A binder to the spermidine N1-acetyltransferase from Gammaproteobacteria faced a mixed surface at this site: a helix bearing small and greasy side chains among glutamates, lysine and arginine, with further acidic residues nearby. The chemical problem was to cover the nonpolar parts while leaving the charges either partnered or wet. Every structure and effect described here came from computation, and none was confirmed by experiment.

The target sequence: MSYSEIESLIKAEQMRQKKSFIDTDDIDKYIFKIKSNAEFITHYTSGQCAGFIAFYCNEPTKKIAFITLVLLAPEFRGKGLASNLINYVIEHCKKNKFEKCSLEVRKDNLSAIKLYEKHGFKIKQDCDAKLLMSISF

The starting nanobody, numbered sequentially rather than by an antibody scheme: EVQLVESGGGLVQPGGSLRLSCAASGRTSSILVMGWFRQAPGQEREFVALIIMIFGRTDYSDSAKGRFTISRDNAKNTVYLQMNSLKPEDTGVYFCAANLNIPSSEQYWGQGTQVTVSS

The predicted pose of the binder on its target:
């Protein structure tokens, strides 16, 4: 897995967005944290990284897994790839006997909310500008 | 410690063309993404185009697609913005930006170059 491709996609999206697409004060600290601690699944199309999902599913008590980032390059959006990545993480969590998988999503990201609901995630908490969504296994 | 110097701005008639350059110096091997933004008076700075330096992948704003082309010369650490079919609404200060790899939290900006499109 090429970390430079993952970091490049994140930095390109950061540059592209009018507002931060990741709710963090320091994007570089966020990238360092996920590189150090998260698991990644990348999707390649024609030799290019089309996107990835970063998640935590190694917590010893096996209570809650957490999806921290789903990102596709713009040209690969709207083609079902995000759904495939989310499904993989859900099955991975089940295989590792986790009780739940959770995520946070901005309230104004209606398309992401709908995508997560399609996969069985339900809104659990309303936290200012964000929603906590979870799926139980 | 990255410095960005834009050039190539000027006054041009509607329908005309300009080519902007952004030369990077300093820790250029740390640059992952370079791009162009523009700002009209009284408006927020808006994204125009970007290029991922290692892979050459590009992206454009809706207003730039089909008219503008971003390209790179990695040997010179320079990116270019070829602007064709210019319109009065393209008028503004054009800024070059660079996003670096970790552990740098810094985003670097040039001083800007004025582009004026007037009939």
């Amino acid at each position: 897995m090429s970390y430079s491709e993952i970091e490049s996609l994140i930095k390109a999206e950061q540059m592209r967005q009018k507002k931060s697409f990741i709710d963090t004060d320091d994007i570089d600290k966020y990238i360092f944290k996920i590189k150090s601690n998260a698991e990644f699944i990348t999707h390649y199309t024609s030799g290019q990284c089309a996107g990835f999902i970063a998640f935590y599913c190694n917590e010893p008590t096996k209570k809650i897994a957490f999806i921290t980032l789903v990102l596709l390059a713009p040209e690969f959006r709207g083609k079902g790839l995000a759904s495939n990545l989310i499904n993989y993480v859900i099955e991975h969590c089940k295989k590792n006997k986790f009780e739940k998988c959770s995520l946070e999503v901005r309230k104004d990201n209606l398309s992401a909310i709908k995508l997560y609901e399609k996969h069985g995630f339900k809104i659990k908490q309303d936290c200012d500008a964000k929603l906590l969504m979870s799926i139980s296994f | 410690e990255v410095q960005l110097v834009e050039s190539g701005g000027g006054l041009v008639q509607p329908g005309g063309s300009l080519r902007l350059s952004c030369a990077a110096s300093g820790r250029t091997s740390s640059i992952l993404v370079m791009g162009w933004f523009r700002q009209a008076p009284g408006q927020e700075r808006e994204f125009v185009a970007l290029i991922i330096m290692i892979f050459g992948r590009t992206d454009y704003s809706d207003s730039a697609k089909g008219r503008f082309t971003i390209s790179r010369d990695n040997a010179k650490n320079t990116v270019y913005l070829q602007m064709n079919s210019l319109k009065p609404e393209d008028t503004g200060v054009y800024f070059c930006a660079a996003n670096l790899n970790i552990p740098s939290s810094e985003q670097y900006w040039g001083q800007g170059t004025q582009v004026t499109v007037s009939s």

The first variant was L50→Y/N99→M/P103→G. In CDR2, L50 had rested on target A12, M15 and R16. In CDR3, N99 had lain against target K11 and M15 and hydrogen-bonded to the K11 backbone, while P103 had made no lasting contact. For this variant, predicted binding improved, and it became the running best. Y50 kept A12 and R16 and hydrogen-bonded to target E13, M99 covered K11 and M15, and the G103 backbone bonded to target D28. Methionine plausibly suited those long aliphatic chains and glycine may have freed the loop, but no mutation could be credited alone.

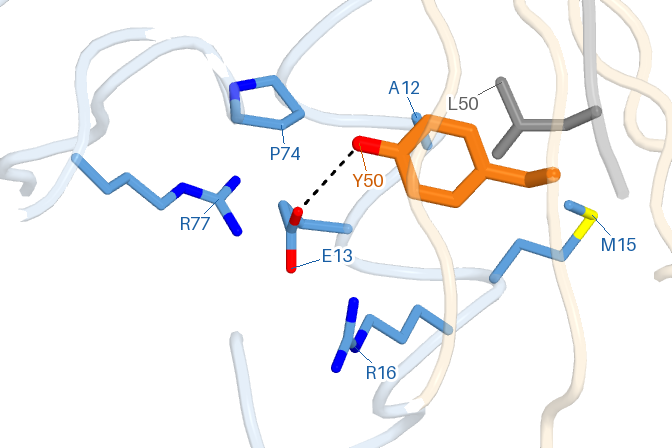
L50→Y among target A12, E13, M15, R16, P74 and R77, with the old side chain gray, the new one orange and the target blue. Throughout, dashed lines are the polar contacts of just the one model drawn; only those that persist from model to model count as bonds in the text.

F55→N replaced a CDR2 ring that had leaned on target S4, E5 and S8. With it, the modelled binder appeared to hold the target more tightly, and the mutation was carried forward. N55 only grazed target E5 and Q48, while binder R57 settled against target E75. A small amide may have suited this polar rim better than a phenyl ring.

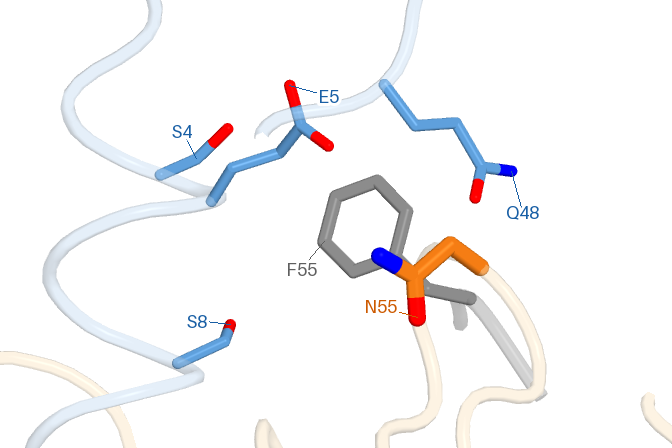
F55→N beside target S4, E5, S8 and Q48.

In G35→S/I54→L/S105→Y, all the old residues had made only glancing contact: G35 with target M15, I54 with S4 and S8, and S105 with D26 and D28. These mutations made for a far worse predicted binder and were dropped. No reliable pose emerged, leaving the cause unclear.

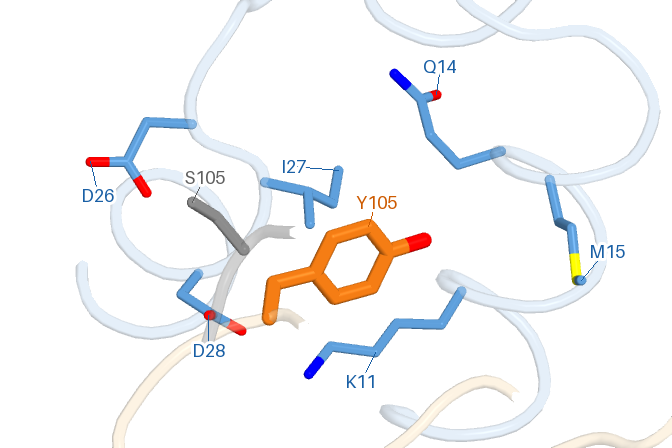
S105→Y with target K11, Q14, M15, D26, I27 and D28.

G35→F/L100→E/Q107→F changed the same glycine, along with L100, whose backbone had bonded to target K11, and Q107, which had lain on target M15. The variant showed a large loss in computed affinity relative to the running best. It could not be placed with confidence. Added rings may have crowded M15, though the new charge could also have been responsible.

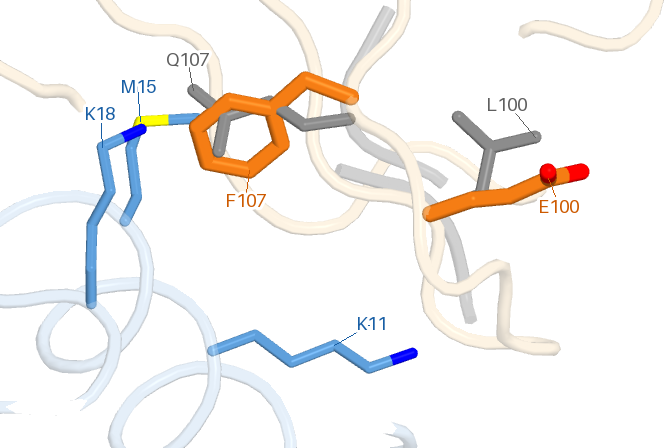
Q107→F and L100→E, laid onto the earlier pose, with target K11, M15 and K18.

I52→N altered a CDR2 side chain seated on target S8, L9 and A12. The computed call was that binding fell sharply, and isoleucine stayed. No convincing complex formed. Asparagine is not much smaller, so the likely problem was an amide on a patch that favored hydrocarbon.

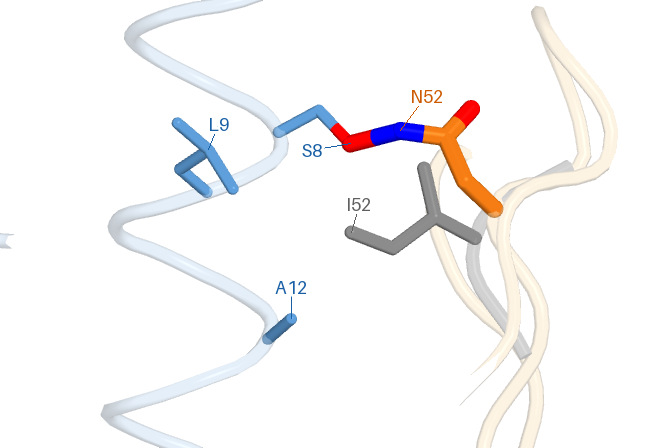
I52→N at target S8, L9 and A12.

S104→Y enlarged a CDR3 residue whose backbone had hydrogen-bonded to target D28. Predicted binding persisted essentially unchanged, and the running best stood. Tyrosine made the same backbone bond, suggesting that the side chain mattered little.

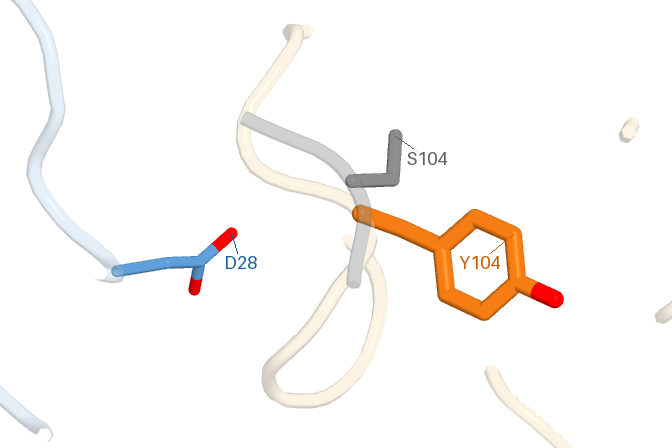
S104→Y near target D28.

G35→Y/I102→H/G103→D involved the glycine beside target M15, an isoleucine that had brushed target E7, K11 and D28, and the glycine bonded to D28. With these mutations, the modelled binder appeared to bind less tightly, and they were discarded. Y35 lay on target A12 and M15 and bonded to the K11 and A12 backbone, and the H102 backbone bonded to E7. However, binder V33 lost K11 and M15, and D103 lost D28. The tyrosine may have displaced useful packing, and the aspartate may have been repelled by D28.

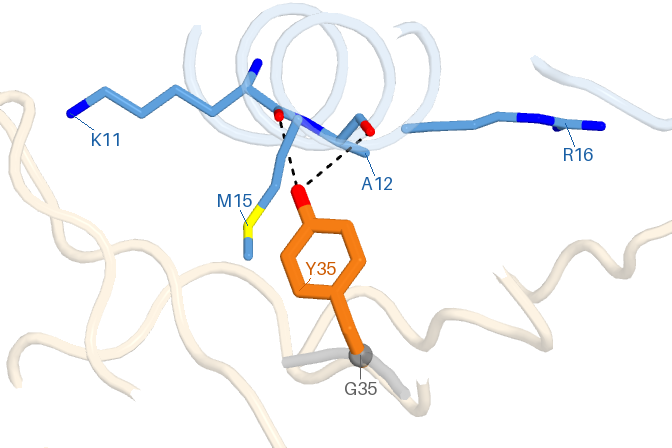
G35→Y with target K11, A12, M15 and R16.

Y50→T removed the ring that had covered target A12 and R16. This made for a worse predicted binder, so tyrosine remained. T50 touched target M15 instead, as did binder A97. Threonine was probably too short to cover the same stretch of helix.

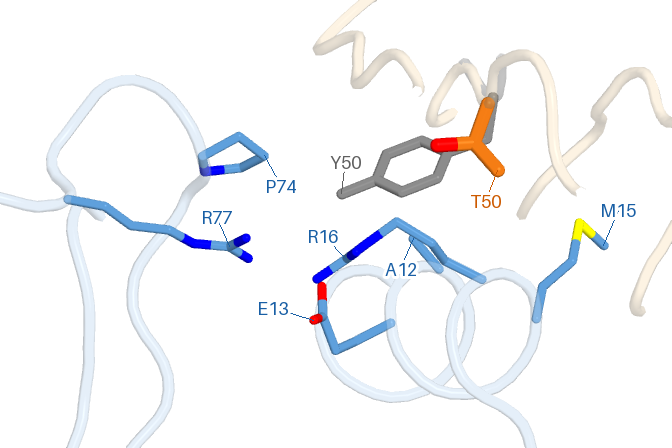
Y50→T among target A12, E13, M15, R16, P74 and R77.

L100→I swapped isomers at a position that had met target K11 through its backbone. The variant showed a loss in expected affinity and was set aside. The hydrogen bond survived, and binder L32 gained target S8, so the contacts did not explain the loss. Branching nearer the backbone may have strained CDR3.

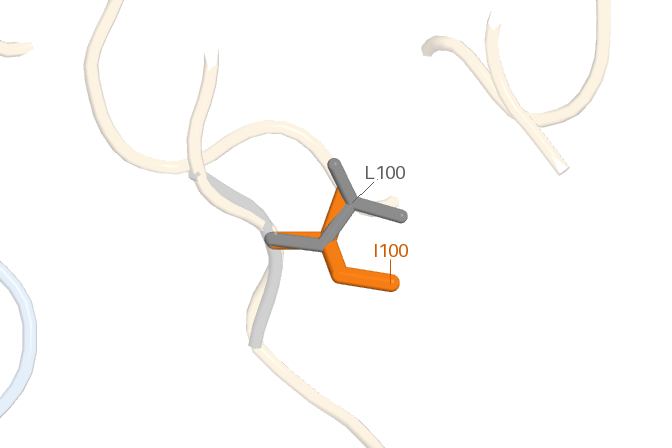
L100→I, with no target residue close enough to draw.

L32→N/Y50→P/R57→H changed the CDR1 leucine on target E7, the tyrosine on A12 and R16, and an arginine that had bonded to the target C49 backbone, lain along A73, P74 and E75, and formed a salt bridge with E75. The prediction was that binding went far down, and the running best held. No dependable pose was found. Proline could have disturbed the strand leading into CDR2, but any of the mutations might have contributed.

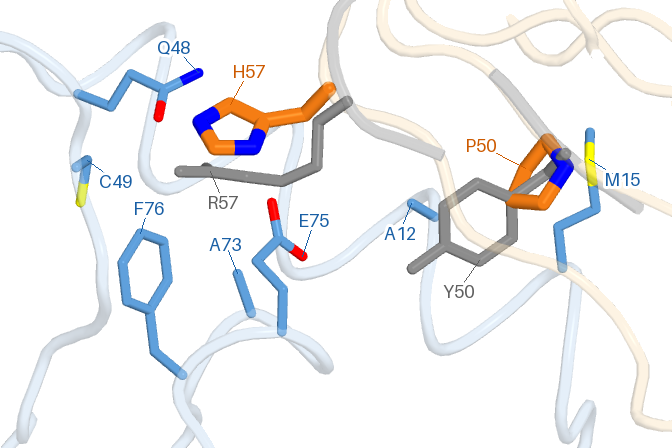
R57→H and Y50→P with target A12, M15, Q48, C49, A73, E75 and F76.

Y50→T/R57→Q/I102→M revisited that tyrosine and arginine, plus the isoleucine that had skimmed target E7, K11 and D28. For this variant, predicted binding stayed about level, and it was not adopted. T50 again touched target M15. Q57 gave up the salt bridge but kept the C49 bond and met target Q48, while M102 spread over target E7, D28, I31 and F32. Since Y50→T alone had lowered predicted binding, the other mutations apparently compensated, perhaps through methionine's added packing.

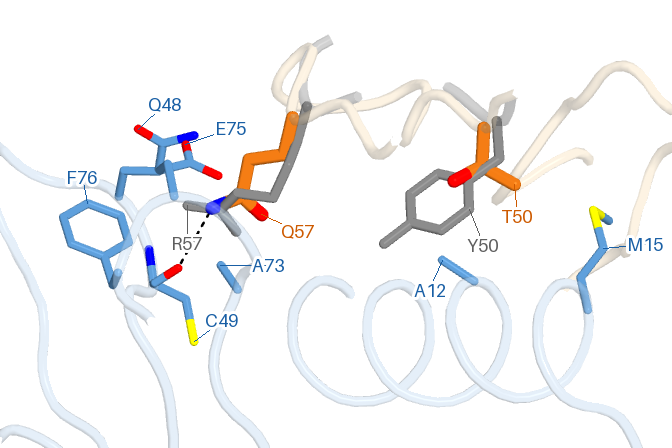
R57→Q and Y50→T with target A12, M15, Q48, C49, A73, E75 and F76.

S104→R put a positive charge on the residue whose backbone had bonded to target D28. The modelled binder appeared to bind just as tightly, and serine was retained. Arginine merely grazed D28 and formed no salt bridge, again suggesting an indifferent position.

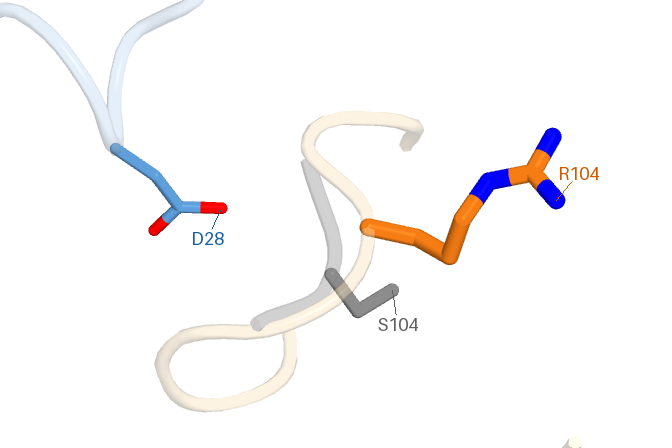
S104→R near target D28.

I52→D brought a carboxylate to the position that had covered target S8, L9 and A12. It made for a much worse predicted binder and was rejected. D52 hydrogen-bonded to S8, but the packing vanished, and binder D59 lost a salt bridge to target R77. As with asparagine, a polar group seemed a poor substitute for nonpolar cover.

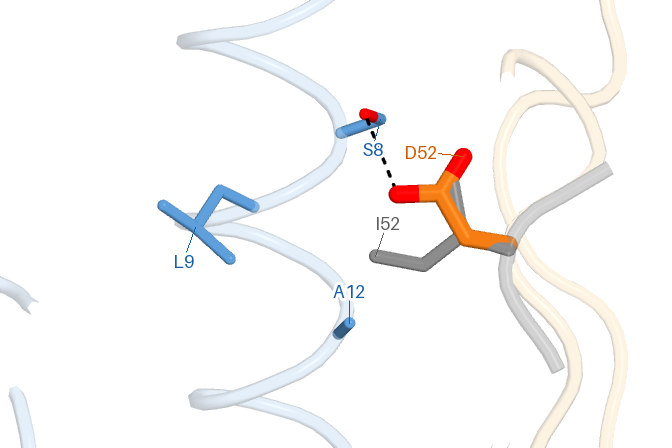
I52→D at target S8, L9 and A12.

S105→K lengthened a CDR3 residue that had lightly touched target D26 and D28. The variant showed a gain in computed affinity and became the running best. K105 made no persistent contact, and binder S104 lost its bond to D28, so the contacts offered no explanation. Longer-range attraction to the acidic patch was possible, although arginine next door had brought no gain.

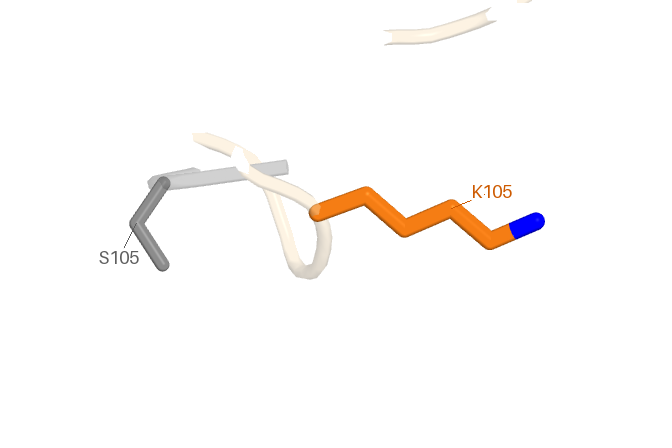
S105→K, with the old binder laid onto the new pose and no target residue close enough to draw.

Y50→L/M99→L/N101→G altered the tyrosine on target A12 and R16, the methionine on K11 and M15, and an asparagine whose backbone had bonded to K11. The computed call had binding steeply down, and the variant was abandoned. L50 covered A12, M15 and R16, and L99 covered K11, Q14 and M15, but G101 lost the hydrogen bond and binder I52 slipped off target L9. A looser CDR3 and a shifted fit may have outweighed the new packing.

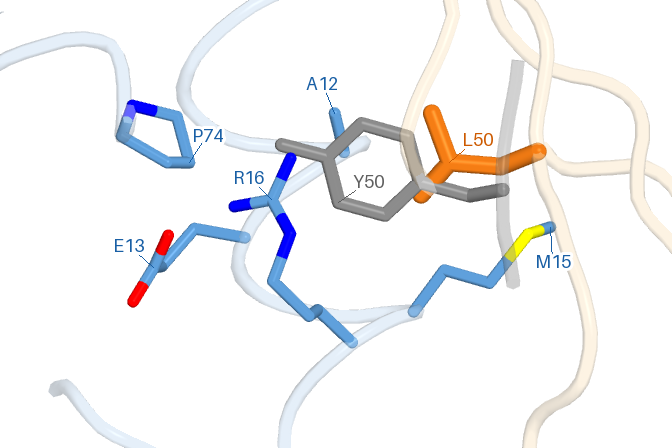
Y50→L among target A12, E13, M15, R16 and P74.

L32→I reshaped the CDR1 side chain lying on target E7 and S8. For this variant, predicted binding deteriorated, and leucine was kept. I32 held E7 but traded S8 for K11, suggesting that leucine's shape fitted this turn of the helix better.

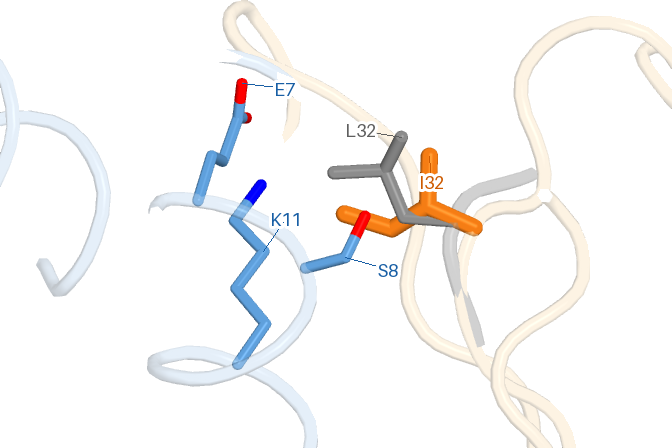
L32→I with target E7, S8 and K11.

The best design overall carried L50→Y/F55→N/N99→M/P103→G/S105→K. It was predicted to bind far better than the starting nanobody, with a confidently modelled interface.

Its sequence: EVQLVESGGGLVQPGGSLRLSCAASGRTSSILVMGWFRQAPGQEREFVAYIIMINGRTDYSDSAKGRFTISRDNAKNTVYLQMNSLKPEDTGVYFCAAMLNIGSKEQYWGQGTQVTVSS

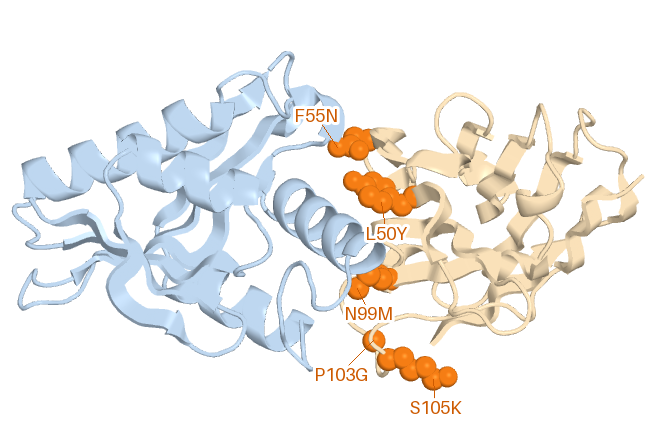
The final complex, with the target pale blue, the binder pale orange and side chains that differ from the start as orange spheres.

The predictions favored nonpolar cover along the target helix: binder I52 on S8, L9 and A12, L32 on E7 and S8, and Y50 on A12 and R16, with V33, F37 and M99 gathered around target M15. Polar anchors surrounded this core. The backbones of binder L100 and N101 held target K11, D59 paired with target R16, and R57 reached target C49 and E75, although glutamine could replace it in one combination. At the binder's edges, the predictions preferred asparagine to phenylalanine at 55 and lysine to serine at 105, while 104 tolerated very different side chains. They argued against polar residues at 52, threonine alone at 50, and isoleucine at 32 or 100. Every variant replacing G35 also fared worse, though that mutation was never made by itself.